# Antibody Fv variants against a DUF5666 domain-containing protein

Target, DUF5666 domain-containing protein: MASAPKAFYRAALPTALTAVYTVPAAGQAVITNIVATNSATTSASVTVRLGGVPLLANVGIAPHGVLTLDVRQVLNAGDKIEVQGNAAQALTHISGVEVS

Starting Fv, with heavy (H:) and light (L:) chains each numbered sequentially: VH: QVQLVESGGGVVRPGRSLRLSCAASGFTFSDYNMNWVRQAPGKGLEWVAYIDYYGDFKYYRDSVKGRFTISRDDSKNTLYLQMNSLRTEDTAVYYCARRTELQVGPPFPANVMDVWGLGTTVTVSS VL: DIVMTQSPLSLSVTPGEPASISCRSSQSLLFYGGLSLLDWYLQKPGHSPQLLIYLASYRFSGVPDRFSGSGSGTEYTLKISRVEAEDVGVYYCMQGYDIPYTFGQGTKLEIK

Co-folded model of the target and the binder:
Amino acid sequence: MASAPKAFYRAALPTALTAVYTVPAAGQAVITNIVATNSATTSASVTVRLGGVPLLANVGIAPHGVLTLDVRQVLNAGDKIEVQGNAAQALTHISGVEVS
Amino acid sequence: QVQLVESGGGVVRPGRSLRLSCAASGFTFSDYNMNWVRQAPGKGLEWVAYIDYYGDFKYYRDSVKGRFTISRDDSKNTLYLQMNSLRTEDTAVYYCARRTELQVGPPFPANVMDVWGLGTTVTVSS
Amino acid sequence: DIVMTQSPLSLSVTPGEPASISCRSSQSLLFYGGLSLLDWYLQKPGHSPQLLIYLASYRFSGVPDRFSGSGSGTEYTLKISRVEAEDVGVYYCMQGYDIPYTFGQGTKLEIK
Repeated sequence: MASAPKAFYRAALPTALTAVYTVPAAGQAVITNIVATNSATTSASVTVRLGGVPLLANVGIAPHGVLTLDVRQVLNAGDKIEVQGNAAQALTHISGVEVS
Repeated sequence: QVQLVESGGGVVRPGRSLRLSCAASGFTFSDYNMNWVRQAPGKGLEWVAYIDYYGDFKYYRDSVKGRFTISRDDSKNTLYLQMNSLRTEDTAVYYCARRTELQVGPPFPANVMDVWGLGTTVTVSS
Repeated sequence: DIVMTQSPLSLSVTPGEPASISCRSSQSLLFYGGLSLLDWYLQKPGHSPQLLIYLASYRFSGVPDRFSGSGSGTEYTLKISRVEAEDVGVYYCMQGYDIPYTFGQGTKLEIK
């Protein structure tokens, strides 16, 4: 069993719901940290789904605000990380460990 | 073959309602975000509404917000647009369009309208 | 709202000659990762729109290689190296960067 640190996502959130990572066959992943920062002058929202279930469901971030989560969320083979926002500039980092 | 077919258009007077349907076939409808796009006679394309593939988040252009409702029934492979309080400026051909990811490198999928329906005509006139 | 401005709005081209269509956005469409959320669609006479180019420069499956897209930020160009009769129609750029999603006015391409 090998594990490696991984940045699963590092970008602004698309306005259309998007699968940005799928756990490889015979693998696992552990999400350990999510940070989203709103660089805009209007409110932003953050949606993150893990394995089809919302971890963050349309969570609001004030202008120039930040959202930070420390978590230990396990993803099994075939599970997806899906992301969506309703403002262009909620910059989101999803980090953790990929296990093979 | 992948196909989208709209129906439910017609001629109605202002203030009335119509419900558009978009029947999907040839793909797993429940995997896809969906859009409605319209085109007034002799005019360009205008995005109207979006729904994600879980049906949880819906977006509308401002001119239809509060009057139109996008919805989906994945068991029937069908997208809907309920149009209430119709106005003459809503006269258009209405297209449904499938929105899908086209992977371009690991962290950044494209999200594009890769399949369009045939269109259904809505005419609002007094 | 992000305003998309196309030029020219109409273009008449001799078969076999090149054509170029520009699209300008009122704000940057550049997404992190270095890609622009700008797509090109063609609507042939009497038909539904069809996708040609996505992310400014990627050809959709089945689109001939005479079509190419370029640009970044606020300035984008669709080029047709040698126009053919089946290329007639209205070309639209569209931004997928922010709600509401918006199209350019369209560029009508005709054969001389």

Every structure and binding outcome here came from a prediction of the interface, not from a measurement.

## Step 1: H:Asp52Ile

H:Asp52, in CDR-H2, lay against target Leu17 and was changed to isoleucine. Predicted affinity was far lower, so the starting Fv remained the parent sequence. The variant could not be placed reliably on the target. Although a leucine neighbor might seem to invite a hydrophobic partner, the small, polar aspartate may have been needed to shape the loop.

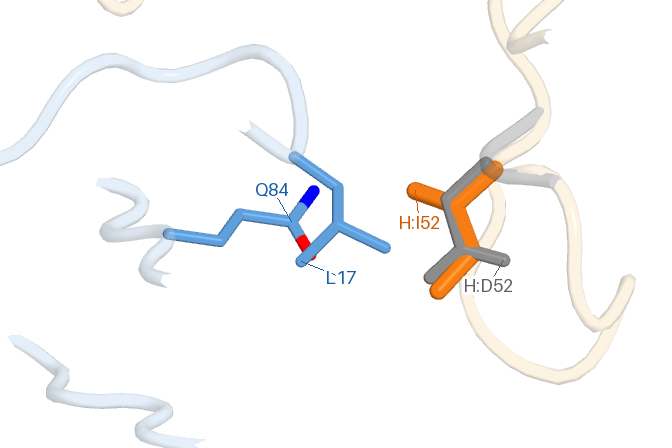
H:Asp52Ile laid onto the parent's pose, with the old side chain in gray, the new one in orange, and target Leu17 and Gln84 in blue. In every panel, a dashed line is a polar contact in that particular model; a bond that most other predictions lack is treated as absent in the text.

## Step 2: L:Phe31Pro

Proline replaced L:Phe31, a CDR-L1 residue whose ring rested on target Ala12, Leu13 and Pro14. Computed binding went up, and the variant became the parent sequence. The proline only grazed target Ala12 and Ala88, while L:Ile99 gained a contact with target Asn86. Removing the ring or stiffening the loop may have let the light chain settle more favorably.

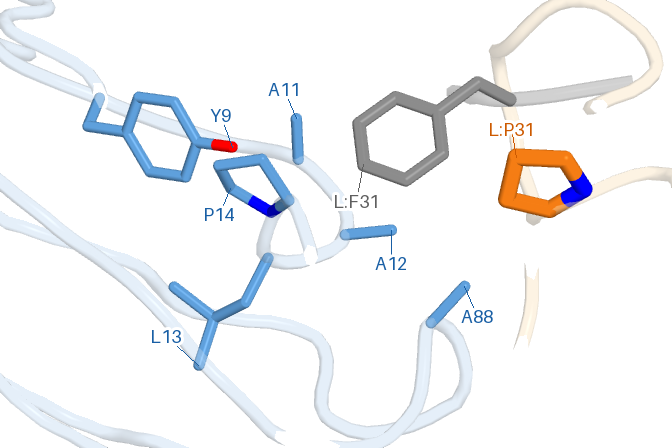
L:Phe31Pro beside target Ala12, Leu13, Pro14 and Ala88.

## Step 3: H:Phe57Leu and L:Tyr101Leu

Two aromatic residues became leucine. H:Phe57 in CDR-H2 had touched target Thr47, Ala57 and Asn58, and L:Tyr101 in CDR-L3 had packed against and hydrogen-bonded to target Thr15. The calculation favored the pair, and both changes were carried forward.

H:Leu57 sat against target Asn58 and Gln84, L:Leu101 scarcely reached target Thr15, and L:Asp98 gained a hydrogen bond to the backbone of target Ala88. Smaller side chains perhaps eased the fit, though neither change could be credited separately.

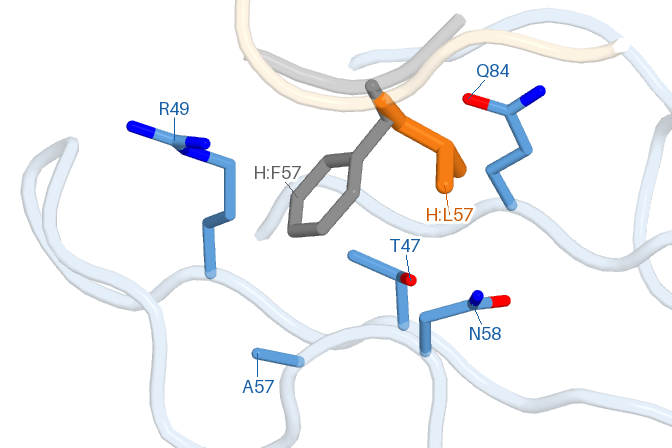
H:Phe57Leu among target Thr47, Arg49, Ala57, Asn58 and Gln84.

## Step 4: H:Arg99Trp and H:Glu101Val

In CDR-H3, H:Arg99 touched target Ala16 and H:Glu101 touched target Thr18. Replacing them with tryptophan and valine left predicted affinity about the same, and neither change was kept. Each new residue met the same partner as before, suggesting that these contacts did not depend on charge.

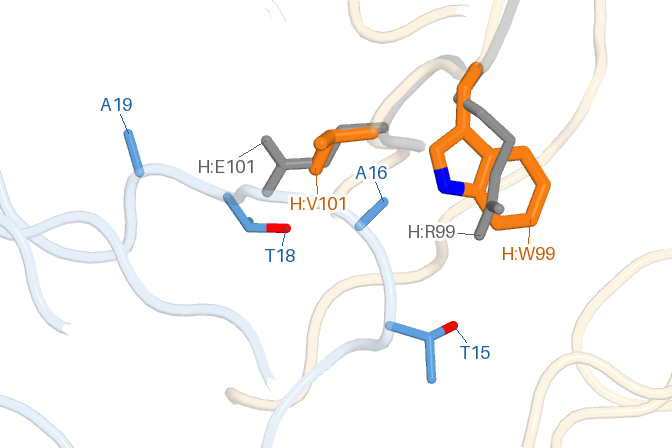
H:Arg99Trp and H:Glu101Val with target Thr15, Ala16, Thr18 and Ala19.

## Step 5: H:Asp52Ile and H:Tyr54Thr

Isoleucine again replaced H:Asp52 beside target Leu17, now together with threonine at H:Tyr54. This CDR-H2 tyrosine had lain against target Leu17, Arg49, Gly52 and Glu82, hydrogen-bonding to the glutamate. By the model, the variant was far less likely to bind, and it was dropped. No dependable pose emerged. Since H:Asp52Ile had been damaging alone, the threonine's share was unclear.

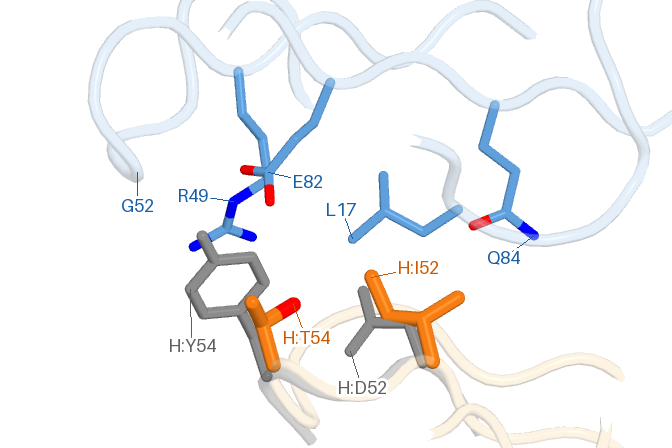
H:Asp52Ile and H:Tyr54Thr laid onto the parent's pose near target Leu17, Arg49, Gly52 and Glu82.

## Step 6: H:Tyr53Phe and H:Tyr54Gly

The adjacent CDR-H2 tyrosines, which both touched target Leu17 and hydrogen-bonded to target Glu82, became phenylalanine and glycine. Computed binding went down sharply, and the parent sequence stood. The model found no convincing placement. Losing both hydroxyls probably deprived the target carboxylate of partners, and glycine may also have loosened the loop.

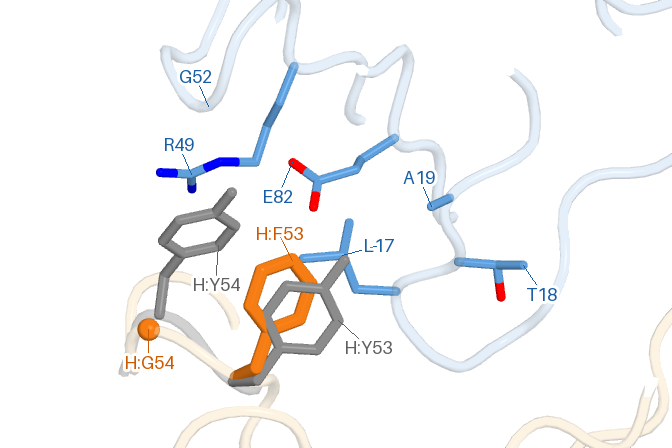
H:Tyr53Phe and H:Tyr54Gly laid onto the parent's pose near target Leu17, Arg49 and Glu82.

## Step 7: H:Tyr54Trp and L:Pro31Gly

Tryptophan replaced H:Tyr54 at its site among target Leu17, Arg49, Gly52 and Glu82, while glycine replaced L:Pro31, which had brushed target Ala12 and Ala88. The pair was strongly disfavored by the calculation and set aside. Its pose was too uncertain for contacts to be read. A poorly fitting indole or a more flexible CDR-L1 could have been responsible.

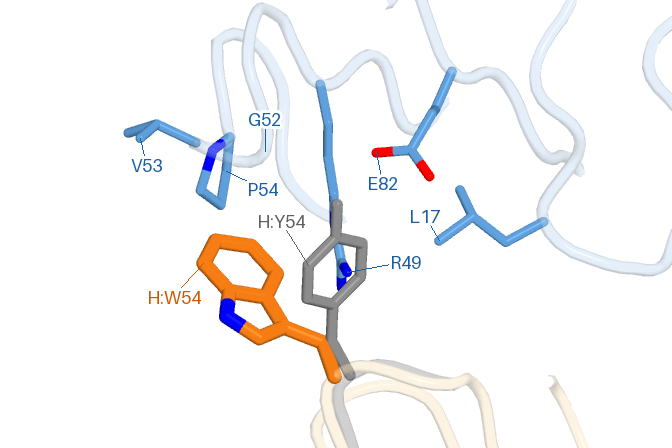
H:Tyr54Trp with target Leu17, Arg49, Gly52, Val53, Pro54 and Glu82.

## Step 8: L:Gln27Leu

L:Gln27 in CDR-L1, in marginal contact with target Gln89, was changed to leucine. Computed binding hardly moved, so the parent sequence was retained. The leucine made no lasting contact with the target, consistent with a peripheral position that contributed little.

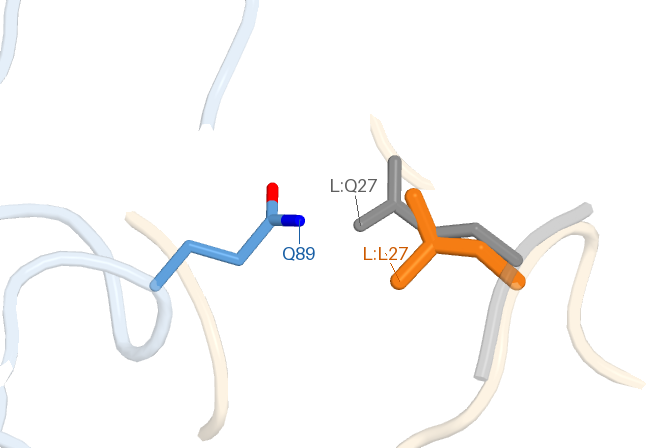
L:Gln27Leu and target Gln89.

## Step 9: H:Tyr54Trp and L:Pro31Trp

Tryptophan replaced both H:Tyr54, a hydrogen-bond partner of target Glu82, and L:Pro31, near target Ala12 and Ala88. Predicted affinity was much lower, and both changes were discarded.

H:Trp54 touched target Arg49 and Gly52 but no longer Leu17 or Glu82, and L:Trp31 rested on target Ala12. Elsewhere, H:Glu101 lost its contact with target Thr18, H:Asn111 its hydrogen bond to that residue, and L:Tyr97 its contact with target Gln89. The bulky rings may have shifted the wider interface.

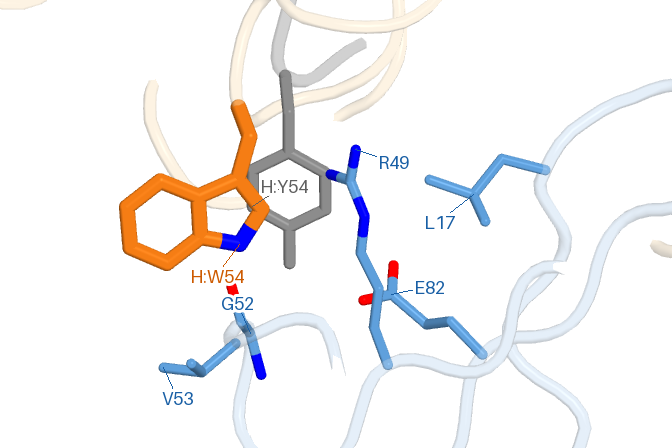
H:Tyr54Trp beside target Leu17, Arg49, Gly52, Val53 and Glu82.

## Step 10: H:Tyr54Glu and L:Ile99Asn

H:Tyr54, whose neighbors included target Arg49 and Glu82, became glutamate. Asparagine replaced L:Ile99 in CDR-L3, which had touched target Thr15 and Asn86 and shared a backbone hydrogen bond with the latter. The model rated this variant much less likely to bind, and it was not kept.

H:Glu54 formed a salt bridge with target Arg49 but sat close to the like charge of target Glu82. L:Asn99 kept the backbone bond and also bonded to the target Asn86 backbone through its side chain, but lost the isoleucine's packing. Repulsion and lost packing plausibly outweighed the new polar contacts.

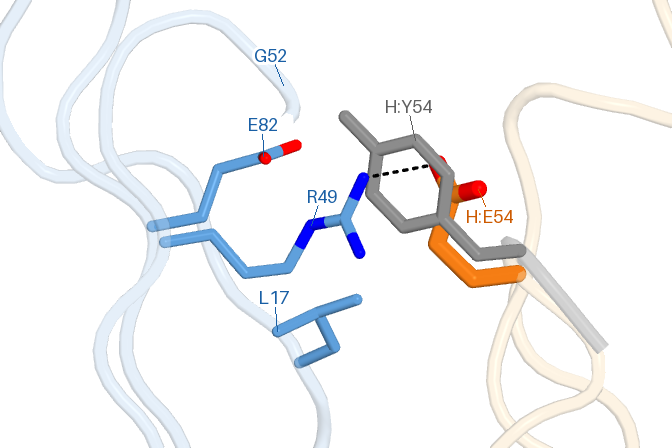
H:Tyr54Glu among target Leu17, Arg49, Gly52 and Glu82.

## Step 11: H:Asn33Gln and H:Tyr54Asp

H:Asn33 in CDR-H1, hydrogen-bonded to the backbone of target Leu17, was lengthened to glutamine, and aspartate replaced H:Tyr54 beside target Glu82. Computed binding fell steeply, leaving the parent sequence in place. There was no trustworthy pose. The aspartate may have repelled target Glu82, and glutamine may have been too long for the backbone bond.

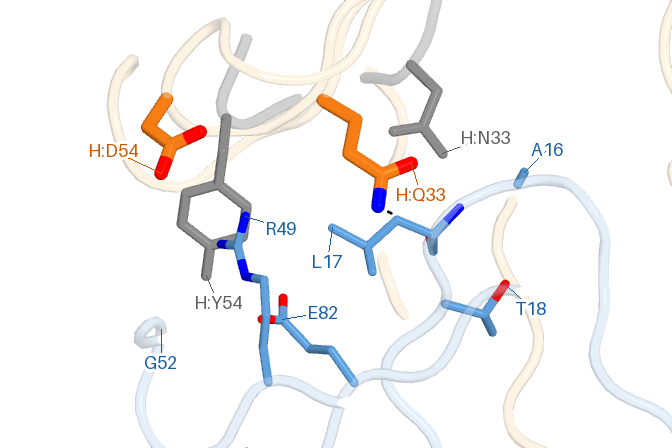
H:Asn33Gln and H:Tyr54Asp with target Ala16, Leu17, Arg49 and Glu82.

## Step 12: H:Arg99Gln

H:Arg99, resting against target Ala16, was changed to glutamine. The calculation showed no real preference, and arginine stayed. Glutamine also touched target Ala16, as tryptophan had in step 4, so this contact appeared to accept quite different side chains.

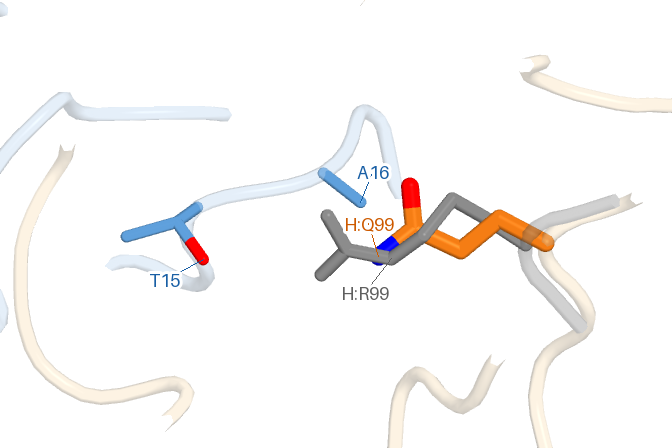
H:Arg99Gln next to target Thr15 and Ala16.

## Step 13: H:Tyr50Thr and H:Asp56Gln

In CDR-H2, H:Tyr50 had packed against target Ala16 and Gln84 and hydrogen-bonded to target Gln84 and the Leu17 backbone, while H:Asp56 had formed a salt bridge with target Arg49. With threonine and glutamine in their places, predicted affinity was far lower, and the pair was dropped.

H:Thr50 made no consistent contact, and H:Gln56 held target Arg49 by a hydrogen bond. H:Tyr59 gained a contact with target Gln84, but H:Tyr54 lost its bond to target Glu82, and H:Leu57 left target Asn58 and Gln84. The loop's contacts therefore seemed to depend on one another.

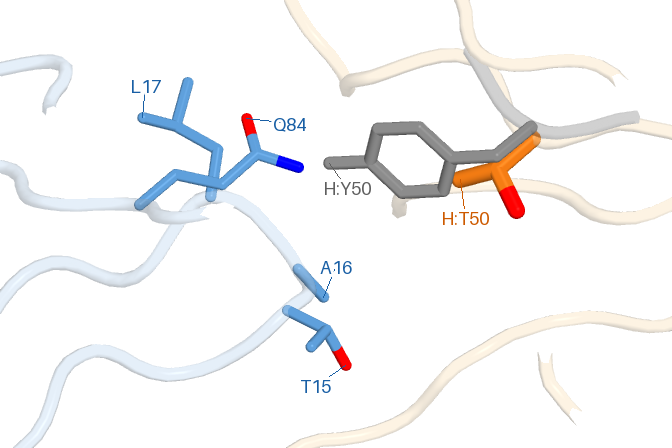
H:Tyr50Thr with target Thr15, Ala16, Leu17 and Gln84.

## Step 14: H:Asp52Leu and H:Leu57Asn

Leucine replaced H:Asp52 beside target Leu17, and asparagine replaced H:Leu57, which had touched target Asn58 and Gln84. The calculation heavily disfavored the variant, so the parent sequence was unchanged. No reliable complex was obtained. As in step 1, a hydrophobic substitute for H:Asp52 may have disturbed the loop, although the asparagine could also have contributed.

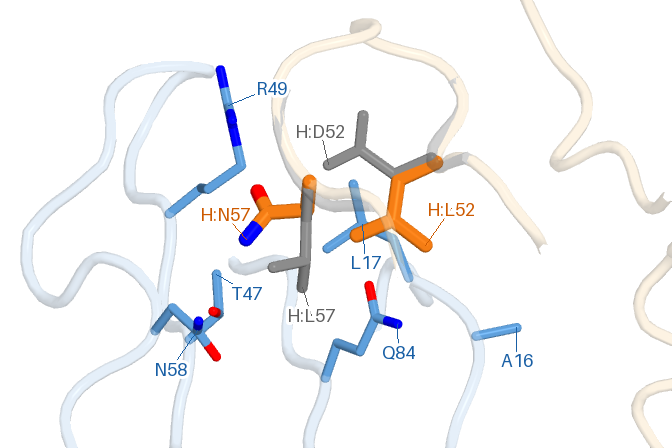
H:Asp52Leu and H:Leu57Asn laid onto the parent's pose near target Leu17, Asn58 and Gln84.

## Step 15: H:Pro107Val and L:Asp98Ser

H:Pro107 in CDR-H3, which touched target Ala11, became valine. Serine replaced L:Asp98 in CDR-L3, which had lain against target Ala87 and hydrogen-bonded to the target Ala88 backbone. Predicted affinity was higher, and both changes entered the parent sequence.

H:Val107 had no persistent target contact, L:Ser98 kept only the contact with target Ala87, and L:Tyr97 no longer packed against target Gln89. These contacts did not explain the gain, and neither change was tested alone.

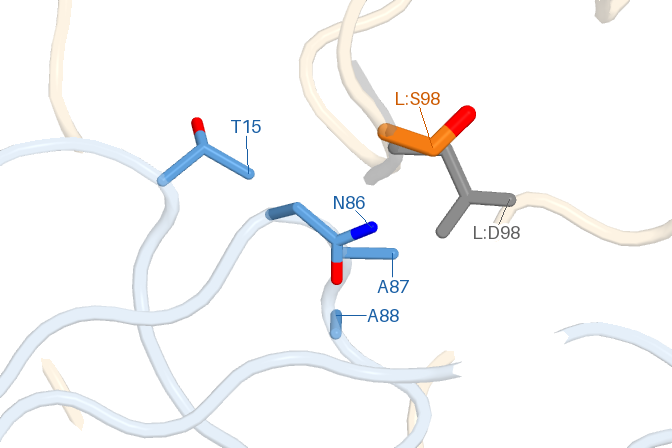
L:Asp98Ser beside target Thr15, Asn86, Ala87 and Ala88.

## The resulting design

Best sequence overall: VH: QVQLVESGGGVVRPGRSLRLSCAASGFTFSDYNMNWVRQAPGKGLEWVAYIDYYGDLKYYRDSVKGRFTISRDDSKNTLYLQMNSLRTEDTAVYYCARRTELQVGPVFPANVMDVWGLGTTVTVSS VL: DIVMTQSPLSLSVTPGEPASISCRSSQSLLPYGGLSLLDWYLQKPGHSPQLLIYLASYRFSGVPDRFSGSGSGTEYTLKISRVEAEDVGVYYCMQGYSIPLTFGQGTKLEIK

This design carried H:Phe57Leu, H:Pro107Val, L:Phe31Pro, L:Asp98Ser and L:Tyr101Leu. Its interface was confidently modelled, and its predicted affinity was far higher than that of the starting Fv.

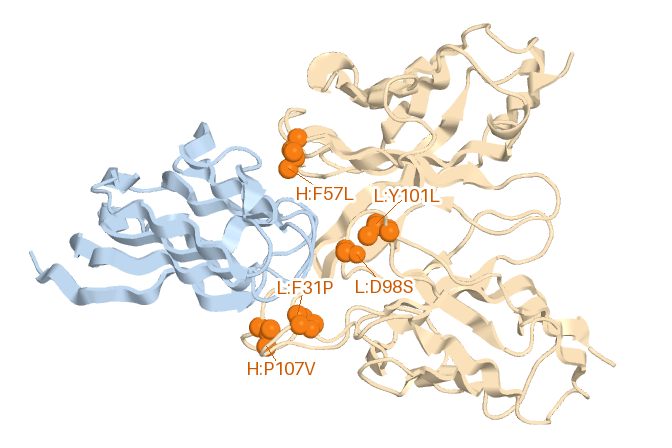
The final complex, with the target in pale blue, the binder in pale orange and side chains that differ from the start as orange spheres.

## What the predictions favored

The predictions favored preserving the heavy-chain cluster around target Leu17, Arg49, Glu82 and Gln84. H:Tyr50, H:Tyr53 and H:Tyr54 each combined ring packing with hydrogen bonding, H:Asp56 paired with target Arg49, H:Asn33 bonded to the target Leu17 backbone, and small, polar H:Asp52 sat beside that leucine. Only H:Asp52 was changed alone, so the case for the others rested on contacts and paired changes.

Around this cluster, the calculation preferred more compact residues over the original aromatics: L:Pro31 and, as a pair, H:Leu57 and L:Leu101. It also favored H:Val107 together with L:Ser98. CDR-L3 held target Asn86 and Ala88 through backbone hydrogen bonds, with packing from L:Ile99 and L:Tyr97. H:Arg99, H:Glu101 and L:Gln27 tolerated the changes tried.

The predictions argued against a branched hydrophobic residue in place of H:Asp52, and against giving up the H:Tyr50 ring together with the H:Asp56 charge. Every variant lacking H:Tyr54 was also strongly disfavored, whether its substitute beside target Glu82 was smaller, larger or acidic.